# Design review: a minibinder against an Anoxybacillus CheX family protein

The target was a chemotaxis phosphatase CheX family protein from Anoxybacillus.

Target sequence: MTTATTLTHLLNSAIHSIKTVIPTGVEIEKPALYHASSIRSSLSVLIGMTGQIHGQLVIAGTNDLFAQISQLMYGMMLEGEMLESFTCELGNMIAGQLATHASSQQMMMDITPPTLLVGEANVKGFQKAIVVPVNIVEKGTLNMIVTLHHE

Starting binder sequence: NKKRRKKRLKKLILKLFDEYEEKLKKRPPPKTRDRLIKDLKKVMKKLEKTGKIEIPQDFIDYVEDNSDTPDGQIGLKLIGLLRMYKRKLERA

Predicted structure:
Amino acid sequence: MTTATTLTHLLNSAIHSIKTVIPTGVEIEKPALYHASSIRSSLSVLIGMTGQIHGQLVIAGTNDLFAQISQLMYGMMLEGEMLESFTCELGNMIAGQLATHASSQQMMMDITPPTLLVGEANVKGFQKAIVVPVNIVEKGTLNMIVTLHHE
Amino acid sequence: NKKRRKKRLKKLILKLFDEYEEKLKKRPPPKTRDRLIKDLKKVMKKLEKTGKIEIPQDFIDYVEDNSDTPDGQIGLKLIGLLRMYKRKLERA
């Protein structure tokens, strides 16, 4: 399996996973080359991918956007420590679905426990990463950032 | 108030359990449905008797493998909420 084919499968699996986990109001925008200066976040979850591929998945957004997603999913506008816990579990759900969907495409991977980044920061990733903007209709844009590590 | 938020989380968990049981009537084969209902009852019984949350691995596996179905979707939400509630209980 070539690197380009692997990235395409990984992106498709990631798109599938986020649509599965966030059940309504998700519009996937065109993937683009990641440029660190164009993405800002106040809350992010980072998940490592290992196995047949090596890389990272980052879900980045504002506190308000994650709170609005918690309202969509649970009917509760979460805040503070509960919002942080929710964001971590949202990352877990997306990563688990990614691994499941990738397995169905014969791309076997393990995922790491999520790492939560709390506070205002510019997400500065690798020079060559793909960003998938995920528009939550009428709420805002969540950024899904996918990287692959070369050996 | 921390006690009020904990009570709201528990109420939501119970609501999702009811919705999950309802969806299970329509989709999985009877043998799978009975197993998943047993899993749900184990979680609720342990929560009620001990205040602890232990989610059977076979329940997690089923939900993750069937997440694009109506019962799987509710199962995902339920697992997430149970884990958030478990984390809140352990921080005391």

All structures and effects described here are computed predictions, and none has been tested by experiment.

## 1. Mutant L16E

In this binder, L16E was predicted to reduce binding sharply. Leu16, in the binder's first helix, had made no steady contact with the target, yet with glutamate there the binder could not be placed with confidence. No lost contact explained this. The leucine may have supported the binder's own helix packing, a job that suits a charged side chain poorly. The starting design remained the running best.

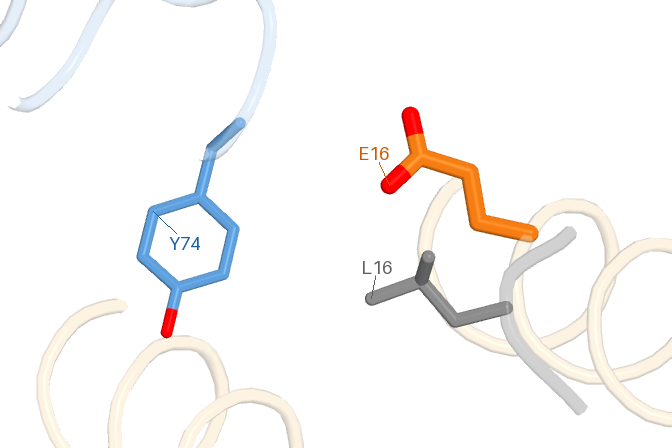
L16E, laid onto the earlier pose near target Tyr74, with the old side chain in gray, the new one in orange and target residues in blue. Each close-up shows one of several predicted models, with close polar atoms joined by dashes; the text follows the consensus of the predictions, so the two can differ.

## 2. Mutant L16Y and S67K

For the binder carrying L16Y and S67K, predicted association with the target was strongly disfavored relative to the running best. No reliable pose emerged. Ser67, in a binder loop, had hydrogen-bonded to target Gln97, and a long, charged lysine might not reproduce that bond. Tyrosine at 16 may have been too bulky or polar for a leucine site. The two effects could not be separated, and neither mutation was kept.

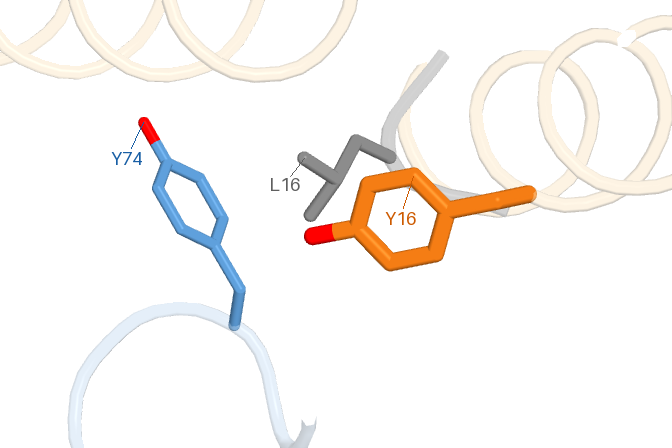
L16Y, laid onto the earlier pose, with target Tyr74.

## 3. Mutant F17L and K88Y

With F17L and K88Y, interaction with the target was expected to be favored. Position 17, in the first helix, made no steady target contact with either side chain. In the fourth helix, Lys88 had packed against target Met82, whereas Tyr88 lay against both Glu81 and Met82, plausibly because a ring offers a broader surface.

The pose also shifted. Binder Arg5 gained a salt bridge to target Glu81, Lys77 a hydrogen bond to the backbone of target Met73, and the backbone of Leu81 a hydrogen bond to target Tyr74. Binder Leu9, Leu12 and Glu64 lost their respective contacts with target Met82, Tyr74 and Gln97. Neither mutation could be credited alone, and both were carried forward.

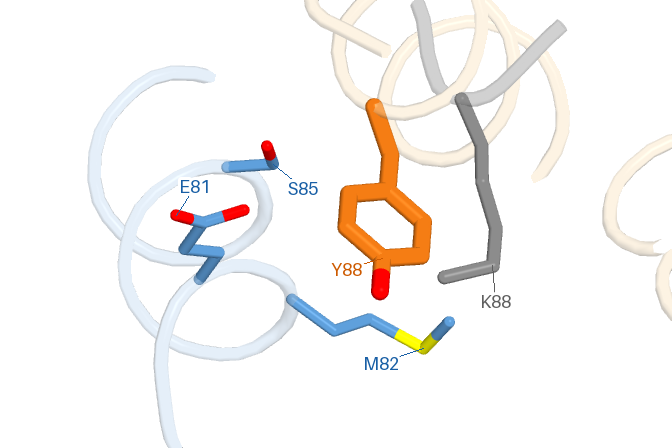
K88Y with target Glu81, Met82 and Ser85.

## 4. Mutant K77F

K77F, in the binder's fourth helix, greatly weakened predicted binding. Lys77 had packed against target Met73 and hydrogen-bonded to its backbone, while its own backbone bonded to target Tyr74. With phenylalanine, no dependable pose was found. The site probably needed both a slender chain and a hydrogen-bond donor at its tip, and a rigid ring supplies neither. Lys77 was retained.

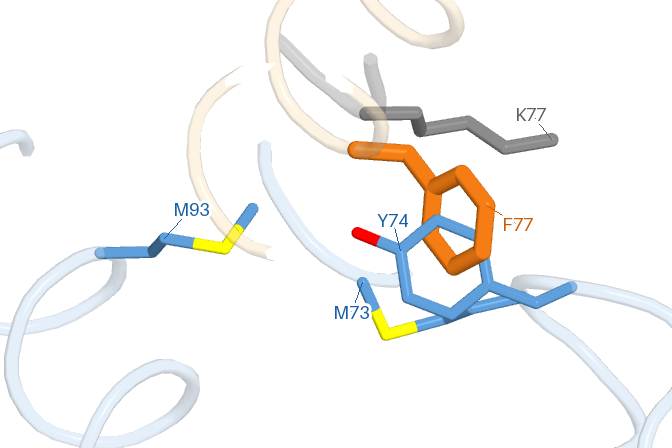
K77F, laid onto the earlier pose, with target Met73, Tyr74 and Met93.

## 5. Mutant P29S

Applied to this binder, P29S was predicted to be beneficial for binding. Position 29 lay in a binder loop, and neither proline nor serine had a steady target contact, so the interface did not explain the gain. Serine permits more backbone conformations and may have eased the loop. The mutant became the running best.

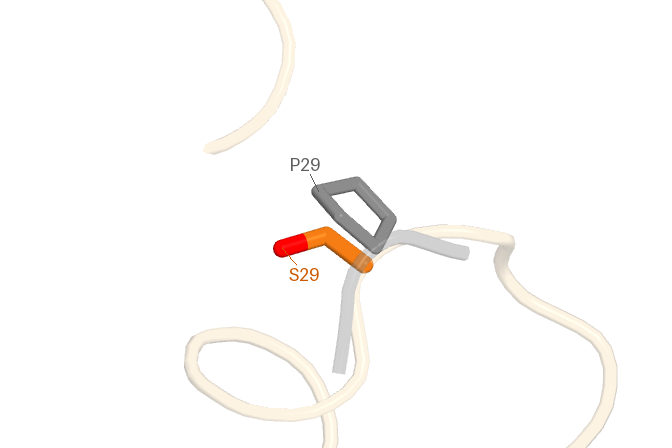
P29S, with no target residue close enough to be drawn.

## 6. Mutant R87E

In comparison to the running best, the binder carrying R87E showed a large loss of predicted affinity. Arg87, in the fourth helix, had rested against target Ser85 and Cys88 and formed a salt bridge with target Glu89. The mutant had no trustworthy pose. Glutamate would shorten the packing surface and set a negative charge beside Glu89, likely turning attraction into repulsion. Arg87 stayed.

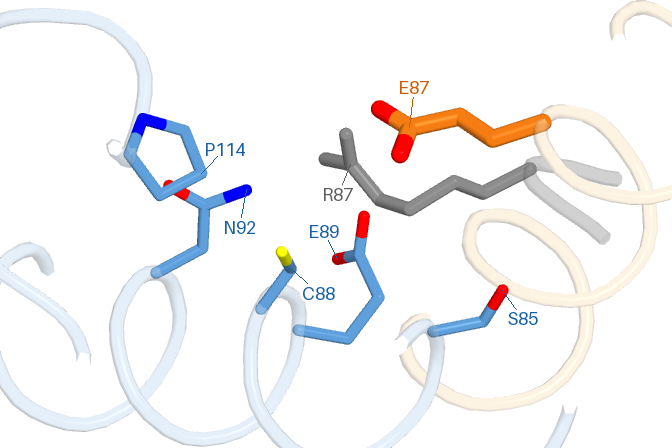
R87E, laid onto the earlier pose, with target Ser85, Cys88, Glu89, Asn92 and Pro114.

## 7. Mutant L12K and M84T

In this binder, L12K and M84T together boosted predicted binding. In the first helix, Leu12 had only grazed target Met82, whereas Lys12 packed against Met76 in a target loop. In the fourth helix, Met84 had contacted target Leu78, Ser85, Phe86 and Glu89. The smaller Thr84 kept Ser85 and Phe86 and exchanged the others for Met82.

Elsewhere, binder Lys77 gained packing against target Pro23, while the Arg5 salt bridge to target Glu81 and a bond from binder Lys23 to the backbone of target Tyr74 disappeared. A compact residue at 84 may have let the helix seat better, though the pairing left the cause open. Both mutations were carried forward.

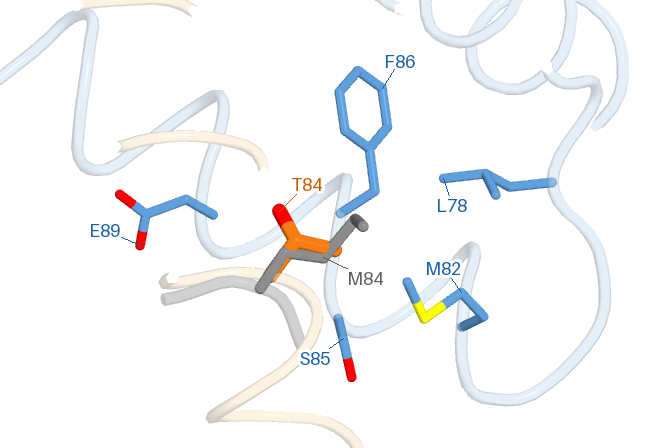
M84T with target Leu78, Met82, Ser85, Phe86 and Glu89.

## 8. Mutant E64Y and R83E

For the binder carrying E64Y and R83E, modelled association was strongly disfavored relative to the running best. Position 64, in the third helix, had no steady target contact before or after. Arg83, in the fourth, had packed against target Glu89, and Glu83 kept that contact while bringing like charges together.

Binder Leu81 gained contact with target Met76, but Lys12 lost it, and Thr84 lost target Met82. Repulsion from Glu89 was the likeliest cause, although E64Y could have contributed. Both mutations were dropped.

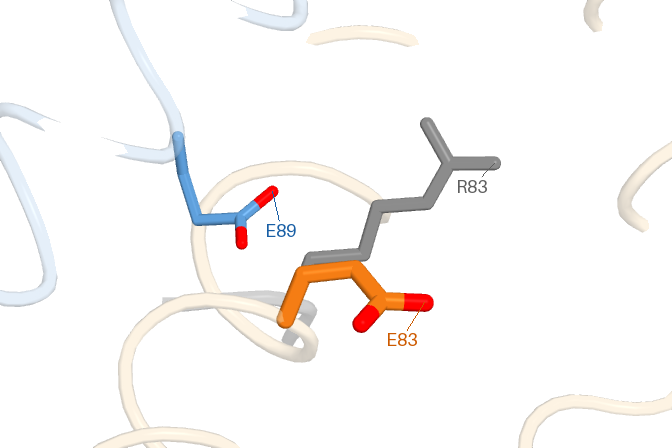
R83E with target Glu89.

## 9. Mutant Y85F

With Y85F, interaction with the target was predicted to be favored. This fourth-helix position packed against target Met82 both before and after. The mutation removed only a hydroxyl, and a fully nonpolar ring probably suited the methionine better.

Binder Tyr20 gained packing against target Met76, and Lys77 now touched target Val21 and bonded to the backbone of target Thr20. Binder Lys12 lost target Met76, and Thr84 lost target Met82. This rearrangement may also have mattered. The mutant became the running best.

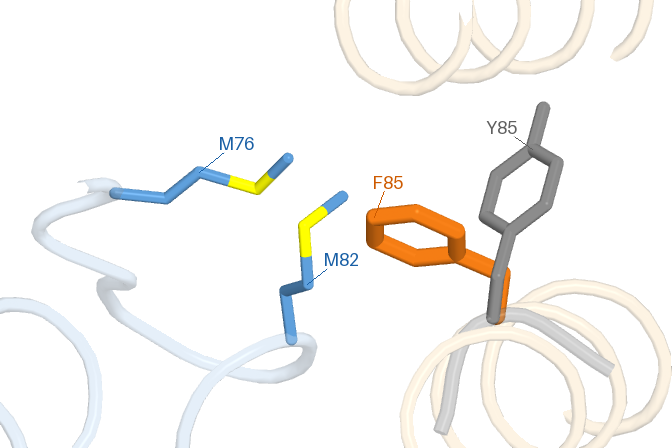
Y85F with target Met76 and Met82.

## 10. Mutant L9Q and E19K

L9Q and E19K, both in the binder's first helix, strengthened predicted binding. Neither position held a steady target contact before or after, so contacts offered no explanation. Glutamine may have suited an exposed site better than leucine, and the added positive charge may have complemented the target's glutamates at a distance. Both mutations were carried forward, with their separate contributions unknown.

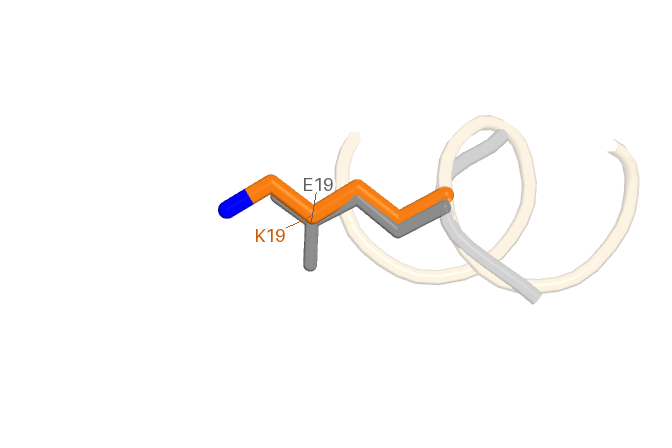
E19K, with no target residue near enough to be drawn.

## 11. Mutant P56A and Y88L

Applied to this binder, P56A and Y88L were predicted to be highly detrimental to binding. The pose became uncertain. Tyr88 had covered target Glu81 and Met82, with its backbone bonded to target Ser85, and leucine may have been too small to replace the ring. Pro56 had no steady target contact but could have shaped its loop, so the loss could not be assigned to Y88L alone. Neither mutation was kept.

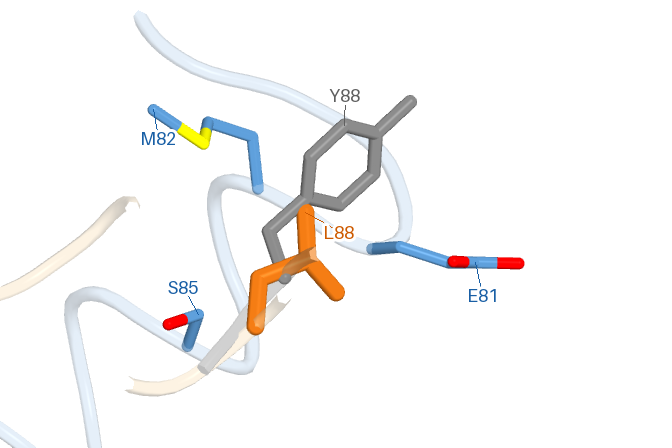
Y88L, with target Glu81, Met82 and Ser85.

## 12. Mutant L81M

In comparison to the running best, the binder carrying L81M showed a large loss of computed affinity. Leu81, in the fourth helix, had packed against target Tyr74 and Met76. Methionine kept the packing and backbone hydrogen bond with Tyr74 but lost Met76.

The first helix also lost contacts: Lys12 and Leu16 with target Met82, and Tyr20 with target Tyr74. This suggested that leucine's branched shape helped seat both helices, and that hydrophobicity alone was not enough. Leu81 was retained.

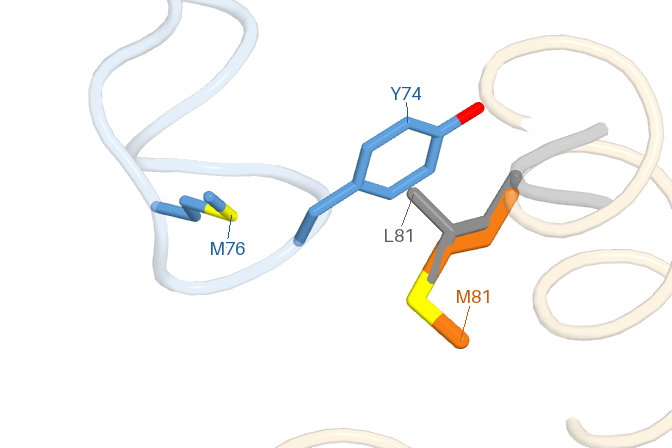
L81M with target Tyr74 and Met76.

## 13. Mutant G80N

In this binder, G80N was predicted to reduce binding severely. Gly80, in the fourth helix, had only brushed target Tyr74, Glu89 and Met93, and with asparagine the binder could not be positioned reliably. The light contact probably reflected a close approach that left little room for a side chain. Gly80 stayed.

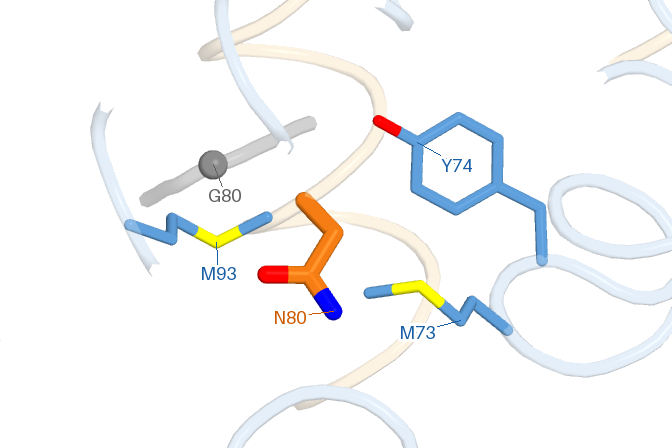
G80N, with target Met73, Tyr74 and Met93.

## 14. Mutant L76I

For the binder carrying L76I, predicted association was about on par with the running best. Both isomers made only marginal contact with target Met93 and Gln97. This fourth-helix site seemed too loosely packed for branching to matter, and the mutation was not adopted.

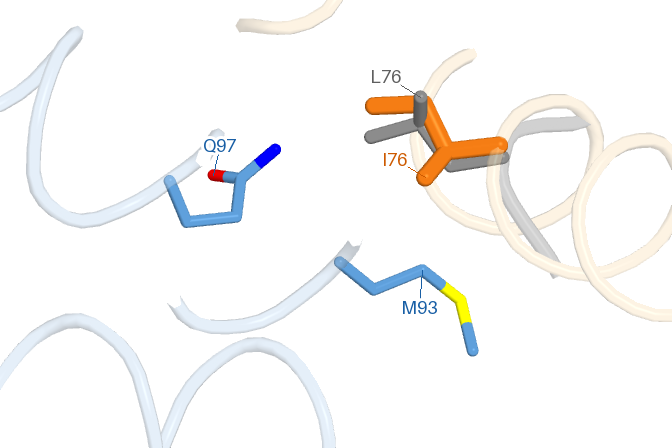
L76I with target Met93 and Gln97.

## 15. Mutant G80P and T84F

With G80P and T84F, interaction with the target was expected to be strongly disfavored. No credible pose was obtained. Proline would add bulk where Gly80 approached target Tyr74, Glu89 and Met93, and could also distort the helix. Phenylalanine might crowd target Ser85 and Phe86, against which Thr84 had packed. Position 84 had earlier accommodated methionine, so size alone was an uncertain explanation there. Either mutation could have been responsible, and both were dropped.

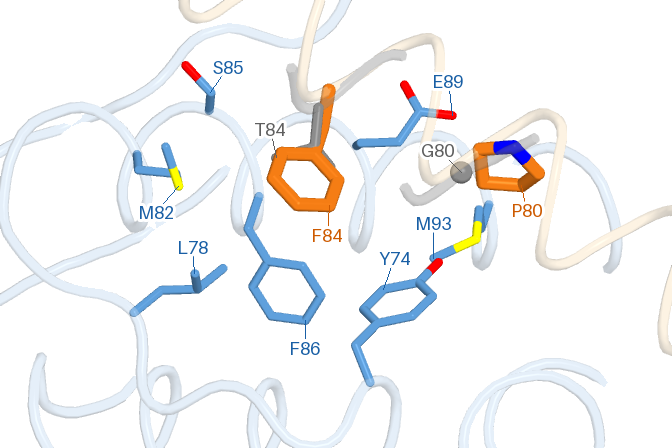
T84F and G80P, with target Tyr74, Leu78, Met82, Ser85, Phe86, Glu89 and Met93.

## 16. Mutant E48K and R83K

E48K and R83K, in the binder's second and fourth helices, left predicted binding essentially unchanged. Position 48 had no steady target contact with either residue. Lys83 packed against target Glu89 as arginine had. Alongside mutant 8, this suggested that positive charge mattered more there than the particular side chain, although both tests included a second mutation. The running best was retained.

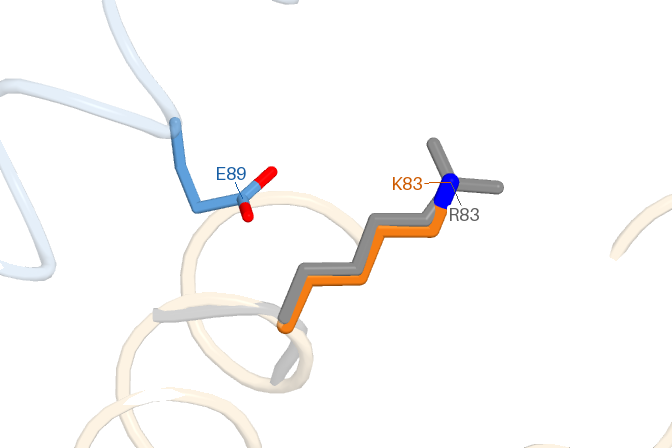
R83K with target Glu89.

## The resulting design

The best design overall was mutant 10, which carried L9Q, L12K, F17L, E19K, P29S, M84T, Y85F and K88Y. Its predicted binding was far better than that of the starting design, and its interface was modelled with confidence.

Final binder sequence: NKKRRKKRQKKKILKLLDKYEEKLKKRPSPKTRDRLIKDLKKVMKKLEKTGKIEIPQDFIDYVEDNSDTPDGQIGLKLIGLLRTFKRYLERA

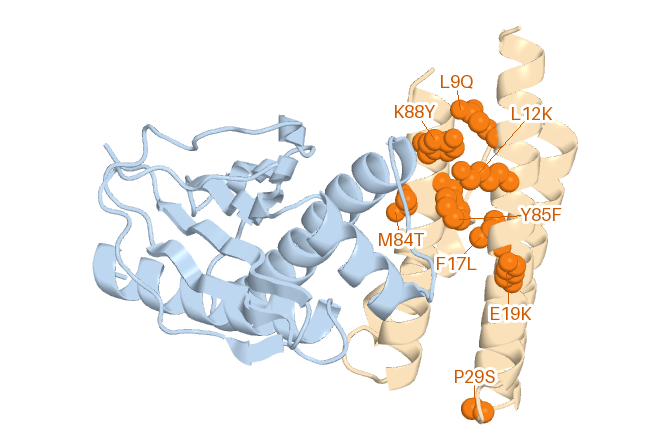
The whole final complex, with the target in pale blue, the binder in pale orange and the side chains that differ from the start as orange spheres.

## What the predictions favored for this target

The predictions favored a binder whose fourth helix carried most of the interface, with the first helix helping to cover target Tyr74, Met76 and Met82. That largely nonpolar patch was served by branched Leu81, the rings of Phe85 and Tyr88, and the first-helix residues Lys12, Leu16 and Tyr20. Compact Thr84 fitted against target Ser85 and Phe86, and glycine was preferred at binder position 80.

Around this patch, long, positively charged side chains were favored. Binder Lys77 bonded to the backbone of target Thr20 and packed against Val21 and Met93. Arg87 formed a salt bridge with target Glu89, and either arginine or lysine was tolerated beside it at 83. Binder Arg91, never varied, packed against target Glu81 and paired with Glu84.

The predictions argued most directly against glutamate at binder positions 16 and 87, phenylalanine at 77, asparagine at 80 and methionine at 81. Glutamate at 83, leucine at 88, proline at 80, phenylalanine at 84, tyrosine at 16 and lysine at 67 were also suspect, but each was tested only alongside another mutation.